# Side-chain changes in a minibinder against a Knr4/Smi1-like protein

The target is a Knr4/Smi1-like domain-containing protein from a Bacteroidota bacterium, possibly a single domain of it. Its site combines strands and loops, which face two helices of a 65-residue minibinder.

Target sequence: MPEVDTPTLPPEYYRWLETARRFPMLNVWREGVLCSVKLSYLLEPQRGERDLFAHLERVRRFFPEGYLPLAYDVFGNLLLWDMREGAVYLHWQGTPPSRRIKVAPSLEDLCEKLYYRPIH

Starting binder: DAEFRRKLADFDRRFREAREVFEQEVAELRRNGTQEQVATDTRHYLENMASLQRQKDAFIAAYLQ

The two are predicted to dock like this:
């Protein structure tokens, strides 16, 4: 028994998870600078601290319908997938939801942008 | 309390990783960018670090209550 029914997400979501576990870095343009973003917490459709569906309730309060939270970076900035249109956005913590920036036109394209950088 | 210590260690890791990413990034900008880009990047970093510090302070305050 899961405590709730867990819906099956599309296949590209699971490919994203597999990719992001190995390649947690991404570069994003912000105000004319190419910034490196390190993903810290990948949200997963499982119960626990990183339960995607628990975080989804919070996302539904602030972002358009159809957005799915994917991950947080080390600062708590939120990576979001627009499942209806396909684009992926990054939202800087502490800014209005409308200030999110598009980082990729699809999850597949996002996966091509992910890379690995050793720490320390 | 093991949970408290684990959460604090998580904040320490996030601070360390954030600094490492910034140091590599700003070093590249100093070589290949402009002083304006370095200043903008540094401002973003300081804003993000201040936010992370506020998250940590709030966690400690709530837990010690």
């Amino acid at each position: 028994m899961p405590e709730v029914d867990t819906p099956t997400l599309p296949p590209e979501y699971y490919r994203w998870l597999e990719t992001a576990r190995r390649f947690p870095m991404l570069n994003v343009w912000r105000e004319g600078v190419l910034c490196s973003v390190k993903l810290s917490y990948l949200l997963e459709p499982q119960r626990g601290e990183r339960d995607l569906f628990a975080h989804l309730e919070r996302v539904r309060r602030f972002f358009p319908e159809g957005y799915l939270p994917l991950a947080y970076d080390v600062f708590g900035n939120l990576l979001l997938w627009d499942m209806r249109e396909g684009a992926v956005y990054l939202h800087w913590q502490g800014t209005p939801p409308s200030r999110r920036i598009k980082v990729a036109p699809s999850l597949e394209d996002l996966c091509e942008k992910l890379y690995y950088r050793p720490i320390h | 309390d093991a949970e408290f210590r684990r959460k604090l260690a998580d904040f320490d890791r996030r601070f360390r990783e954030a600094r490492e990413v910034f140091e590599q990034e700003v070093a590249e900008l100093r070589r290949n960018g402009t002083q304006e880009q370095v200043a903008t990047d540094t401002r973003h970093y300081l804003e993000n670090m201040a936010s992370l510090q506020r998250q940590k302070d709030a966690f400690i305050a709530a837990y010690l209550q």

The target's strands contribute Met25, Arg30, Val33, Cys35, Ser36, Lys38 and Ser40, among others. Its loops add Glu31, Glu49, Val74, Phe75 and the stretch from Arg117 to His120.

All structures and binding outcomes here are computational predictions, not measurements. Each variant is made from and compared with the reference, the best design so far.

## 1. E20I

Glu20, on binder helix 1, rests against target Ile119 and His120 and hydrogen-bonds to the His120 backbone. The E20I mutation boosts predicted affinity for the target, and the variant becomes the reference.

Ile20 keeps only the Ile119 contact. A hydrophobic side chain may suit that neighbor in this background, but the contacts alone do not explain the gain.

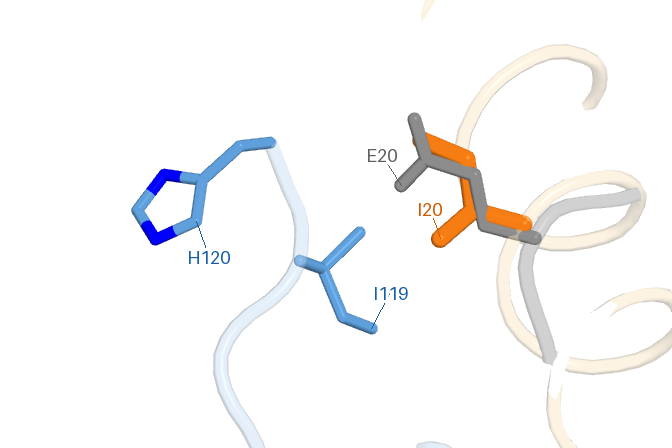
E20I is shown with the old side chain in gray, the new one in orange, and target Ile119 and His120 in blue. The close-ups each come from a single predicted structure, whose polar contacts are dashed; some don't hold up in repeat predictions, and the text doesn't count them.

## 2. E25I

Binder Glu25, on helix 1, lies against target Cys35 and hydrogen-bonds to the Ser36 backbone. With E25I in place, the binder is predicted to bind much worse.

Ile25 cannot be placed reliably, so its contacts are unknown. An isoleucine side chain cannot accept a hydrogen bond from the strand, which may account for the loss.

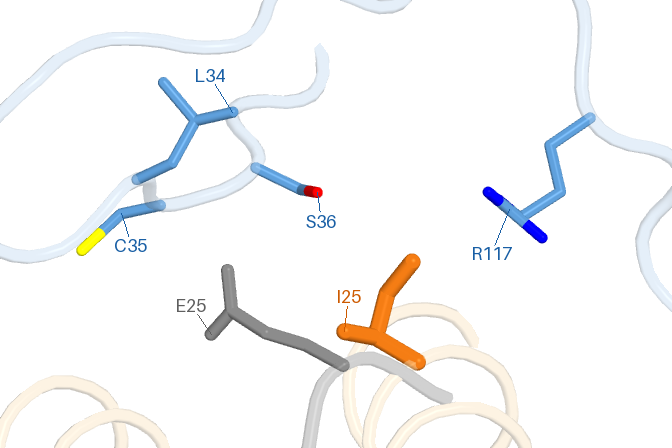
E25I is shown with target Leu34, Cys35, Ser36 and Arg117.

## 3. D10I

Asp10, on binder helix 1, has no consistent contact with the target. If the binder undergoes D10I, the complex is expected to form less readily.

Ile10 finds no lasting partner either, so the contacts leave this result unexplained.

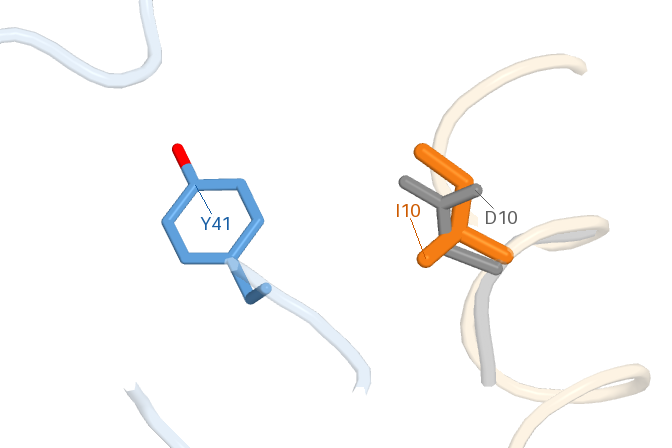
D10I is shown with target Tyr41.

## 4. R14L

Binder Arg14, on helix 1, leans on target Val74 and hydrogen-bonds to its backbone. If R14L were made, predicted binding would be severely compromised.

Leu14 touches target Val74 and Tyr41, and binder Ser51 gains a hydrogen bond to target Gln93. Leucine has no side-chain donor for the Val74 backbone, and nonpolar contact seems a poor substitute for that bond.

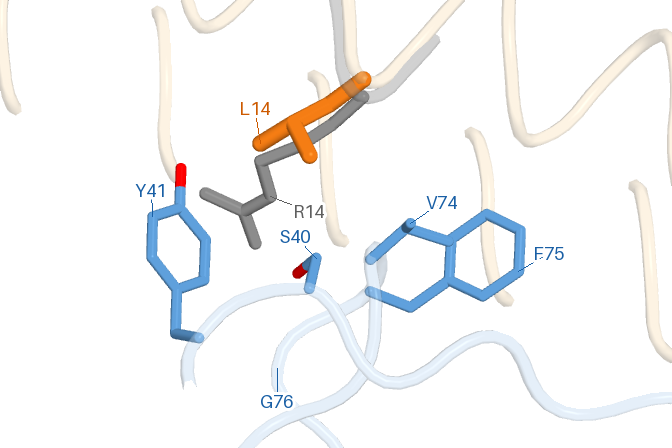
R14L is shown with target Ser40, Tyr41, Val74, Phe75 and Gly76.

## 5. Q24L

Gln24, on binder helix 1, lies along target Arg117 and hydrogen-bonds to the Pro118 backbone. Q24L appears inconsequential for predicted binding, and the reference stays.

Leu24 retains the Arg117 contact without the hydrogen bond, suggesting that this particular backbone bond contributes little.

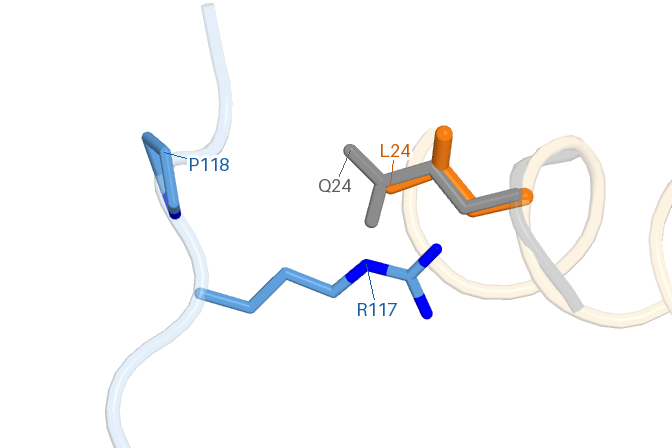
Q24L is shown with target Arg117 and Pro118.

## 6. V21A

Binder Val21, on helix 1, nestles against target Met25 and Ser36. The predictions class V21A as strongly affinity-reducing.

Ala21 makes no steady contact, although binder Glu17 now meets target Lys38. Alanine is probably too short to fill the space that branched valine occupies over the strands.

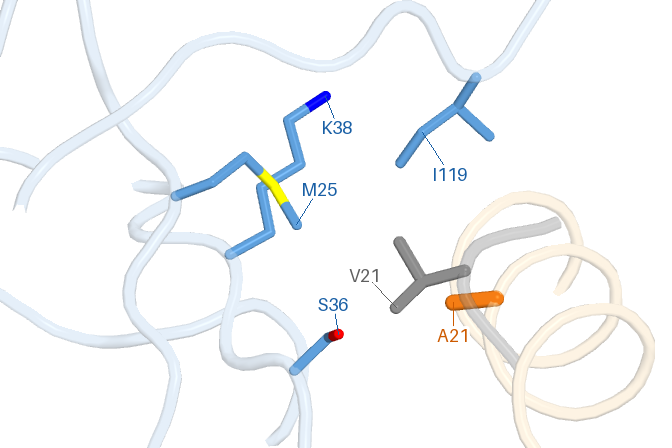
V21A is shown with target Met25, Ser36, Lys38 and Ile119.

## 7. E25L

Binder Glu25 still touches target Cys35 and bonds to the Ser36 backbone in the reference. The E25L mutation sharply compromises computed affinity.

Leu25 sits against Ser36 without a hydrogen bond. Binder Val21 loses target Ser36 and binder Asp41 loses target Val33, while binder His44 gains a bond to target Glu31. Together with E25I, this suggests that the strand needs a hydrogen-bond acceptor here.

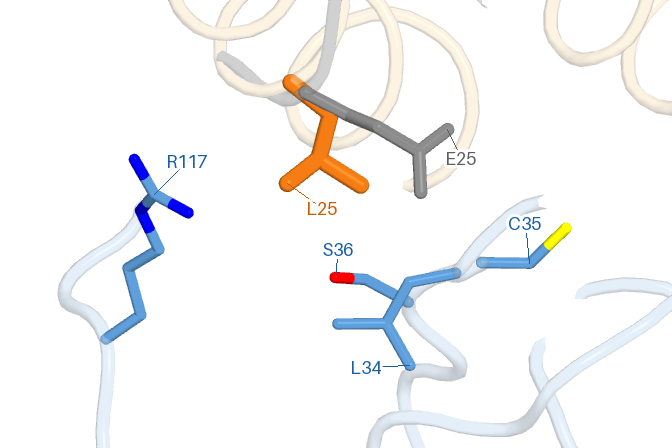
E25L is shown with target Leu34, Cys35, Ser36 and Arg117.

## 8. K7P

Lys7, early in binder helix 1, forms a salt bridge with target Glu49. With K7P in place, the modelled binder plausibly binds about the same, and the change is not kept.

Pro7 has no persistent target contact. The bridge may be worth little at the edge of the interface, and proline may be tolerated because it sits near the start of the helix.

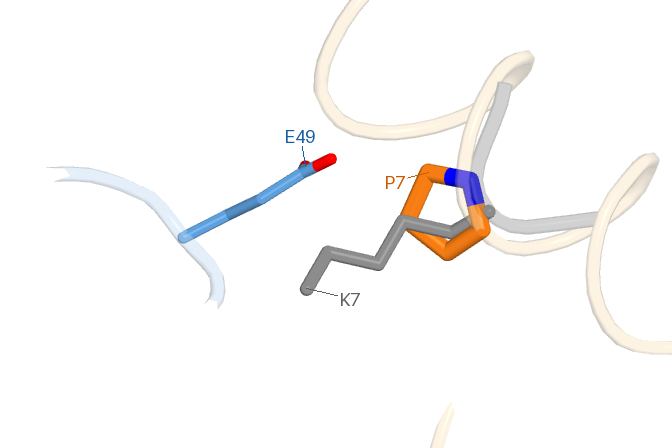
K7P is shown with target Glu49.

## 9. E47I

Glu47, on binder helix 2, only grazes target Arg30. After E47I, the complex is expected to form about as readily, so Glu47 stays.

Ile47 does not engage the target. Presumably there is little to lose from so slight a contact.

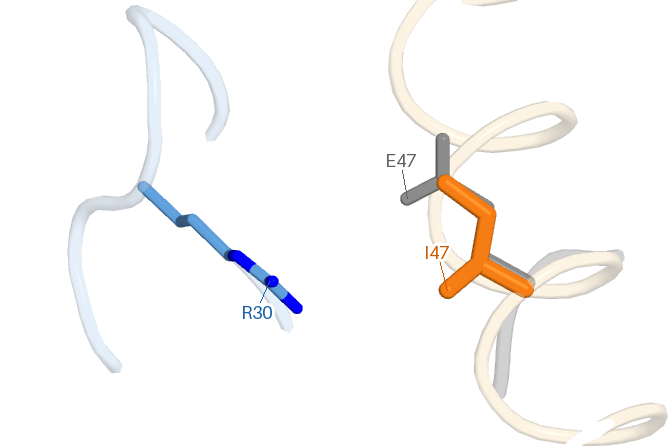
E47I is shown with target Arg30.

## 10. E25D

This change shortens binder Glu25, the partner of target Cys35 and the Ser36 backbone, by one methylene. If E25D were made, predicted binding would be improved. The variant becomes the reference, now E20I+E25D.

Asp25 keeps the backbone bond, adds a hydrogen bond to the Ser36 side chain and forms a salt bridge with target Arg117. Binder Asp10 also comes against target Tyr41. The shorter side chain likely positions the carboxylate better, whereas isoleucine and leucine remove it altogether.

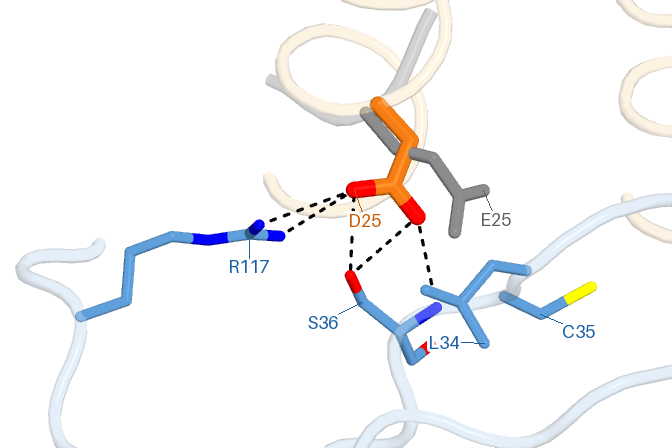
E25D is shown with target Leu34, Cys35, Ser36 and Arg117.

## 11. Q24D

Binder Gln24 now lies against target Arg117 and hydrogen-bonds both to it and to the Pro118 backbone. Q24D appears to matter little for computed binding and is not carried forward.

Asp24 merely brushes Arg117. Binder Asp25 loses its salt bridge, and binder Val21 loses target Ile119. Meanwhile, binder Asp25 and Leu29 settle against target Ser36 and Val33, respectively, and binder His44 bonds to target Glu31. These gains and losses may cancel.

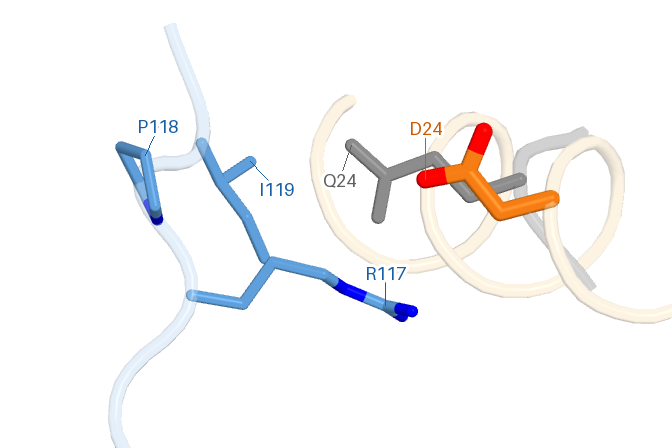
Q24D is shown with target Arg117, Pro118 and Ile119.

## 12. A18G

Ala18, on binder helix 1, touches target Phe75. The predictions class A18G as affinity-enhancing, and it joins the reference.

Gly18 only skims target Val74 and Phe75, and binder Asp10 loses target Tyr41. On binder helix 2, however, Tyr45 now meets Phe75, Glu47 forms a salt bridge with target Arg30, and Asn48 hydrogen-bonds to target Asn77. Removing the methyl group may let helix 2 seat more closely, outweighing glycine's usual cost to a helix.

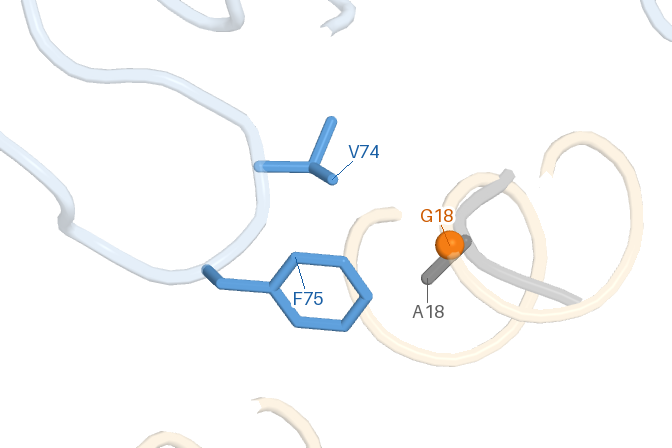
A18G is shown with target Val74 and Phe75.

## 13. R43Y

Arg43, on binder helix 2, forms a salt bridge with target Glu31. The R43Y mutation spares predicted affinity without raising it, so the reference stands.

Tyr43 has no stable target partner, but binder His44 gains a hydrogen bond to Glu31, which may compensate for the lost bridge.

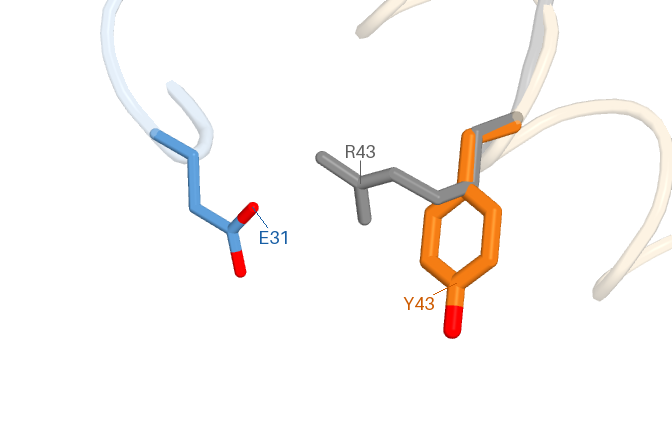
R43Y is shown with target Glu31.

## 14. Q37L

Gln37, on binder helix 2, rests on target Val33. With Q37L in place, the binder is expected to bind about the same, and Gln37 is retained.

Leu37 also rests on Val33, so either side chain seems able to cover it.

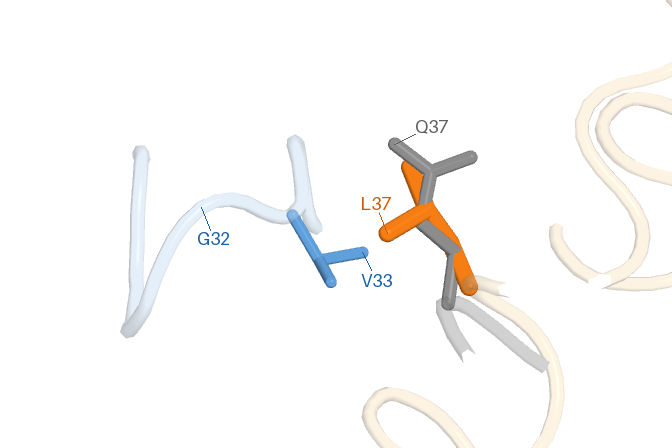
Q37L is shown with target Gly32 and Val33.

## 15. I20E

Binder Ile20 now contacts target Ile119 and His120, and this change restores the starting glutamate. If I20E were made, predicted binding would probably be untouched. The reference keeps Ile20.

Glu20 still reaches Ile119. The advantage of isoleucine in variant 1 does not recur alongside A18G+E25D, so it may depend on the rest of the interface.

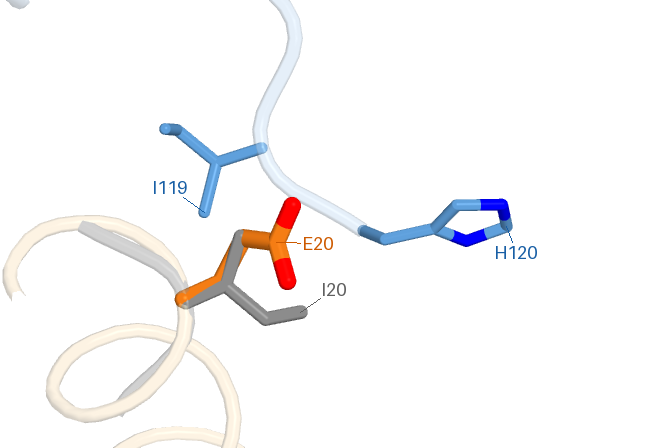
I20E is shown with target Ile119 and His120.

## 16. R14T

Binder Arg14 still lies against target Val74 and bonds to its backbone. R14T appears highly detrimental to predicted binding and is set aside.

Thr14 touches Val74 without the hydrogen bond, and binder Arg13 loses its bond to target Ser40. Binder Ser51 and Gln55 gain bonds to target Gln93, and binder Glu3 and Arg13 no longer crowd like charges on the target, but this does not compensate. As with R14L, the likely cause is the loss of a long donor that reaches the Val74 backbone.

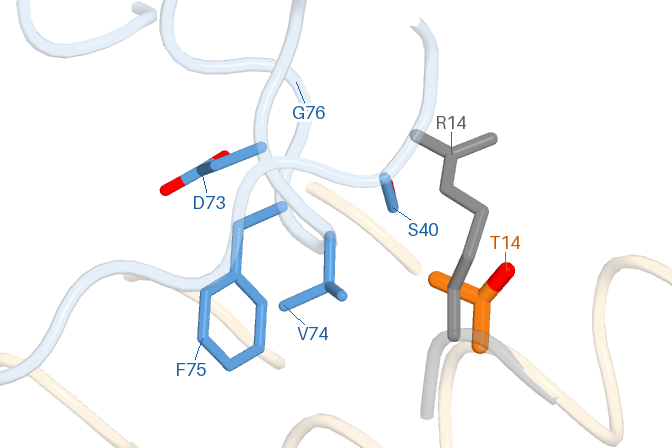
R14T is shown with target Ser40, Asp73, Val74, Phe75 and Gly76.

## The final design and what the target wants

The best design overall is A18G+E20I+E25D. It is predicted to bind far better than the start, and its interface is modelled with confidence.

Final binder: DAEFRRKLADFDRRFREGRIVFEQDVAELRRNGTQEQVATDTRHYLENMASLQRQKDAFIAAYLQ

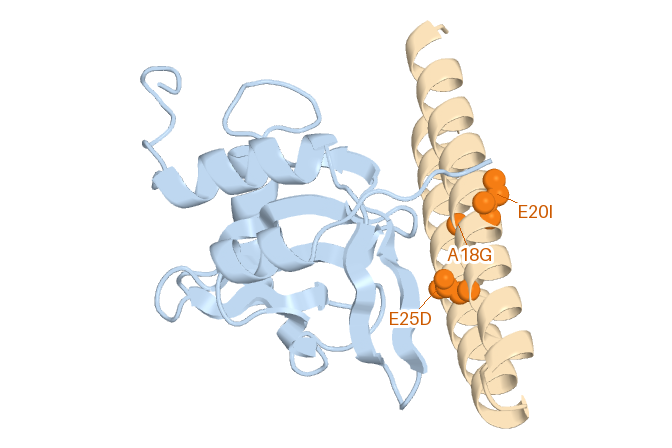
The final complex is shown with the target in pale blue, the binder in pale orange and the side chains that differ from the start as orange spheres.

The predictions favor three anchors on binder helix 1. Position 14 calls for a long hydrogen-bond donor, arginine, at the target's Val74 backbone. Position 21 needs nonpolar bulk, as in valine, over target Met25 and Ser36. Position 25 favors a carboxylate, preferably aspartate, facing target Ser36 and Arg117. The changes to avoid are leucine or threonine at 14, alanine at 21 and isoleucine or leucine at 25, along with isoleucine at 10, whose smaller cost is unexplained.

At binder position 18, the predictions favor glycine over alanine, with Tyr45, Asn48, Met49 and Leu52 of helix 2 gathered around target Phe75, although those residues are themselves untested. Binder positions 7, 24, 37, 43 and 47 tolerate the changes tried, but Glu47 is tested only before its salt bridge forms. Position 20 accepts isoleucine or glutamate in the final background. Overall, the modelled interface seems to reward well-placed polar groups and close fit more reliably than added hydrophobicity.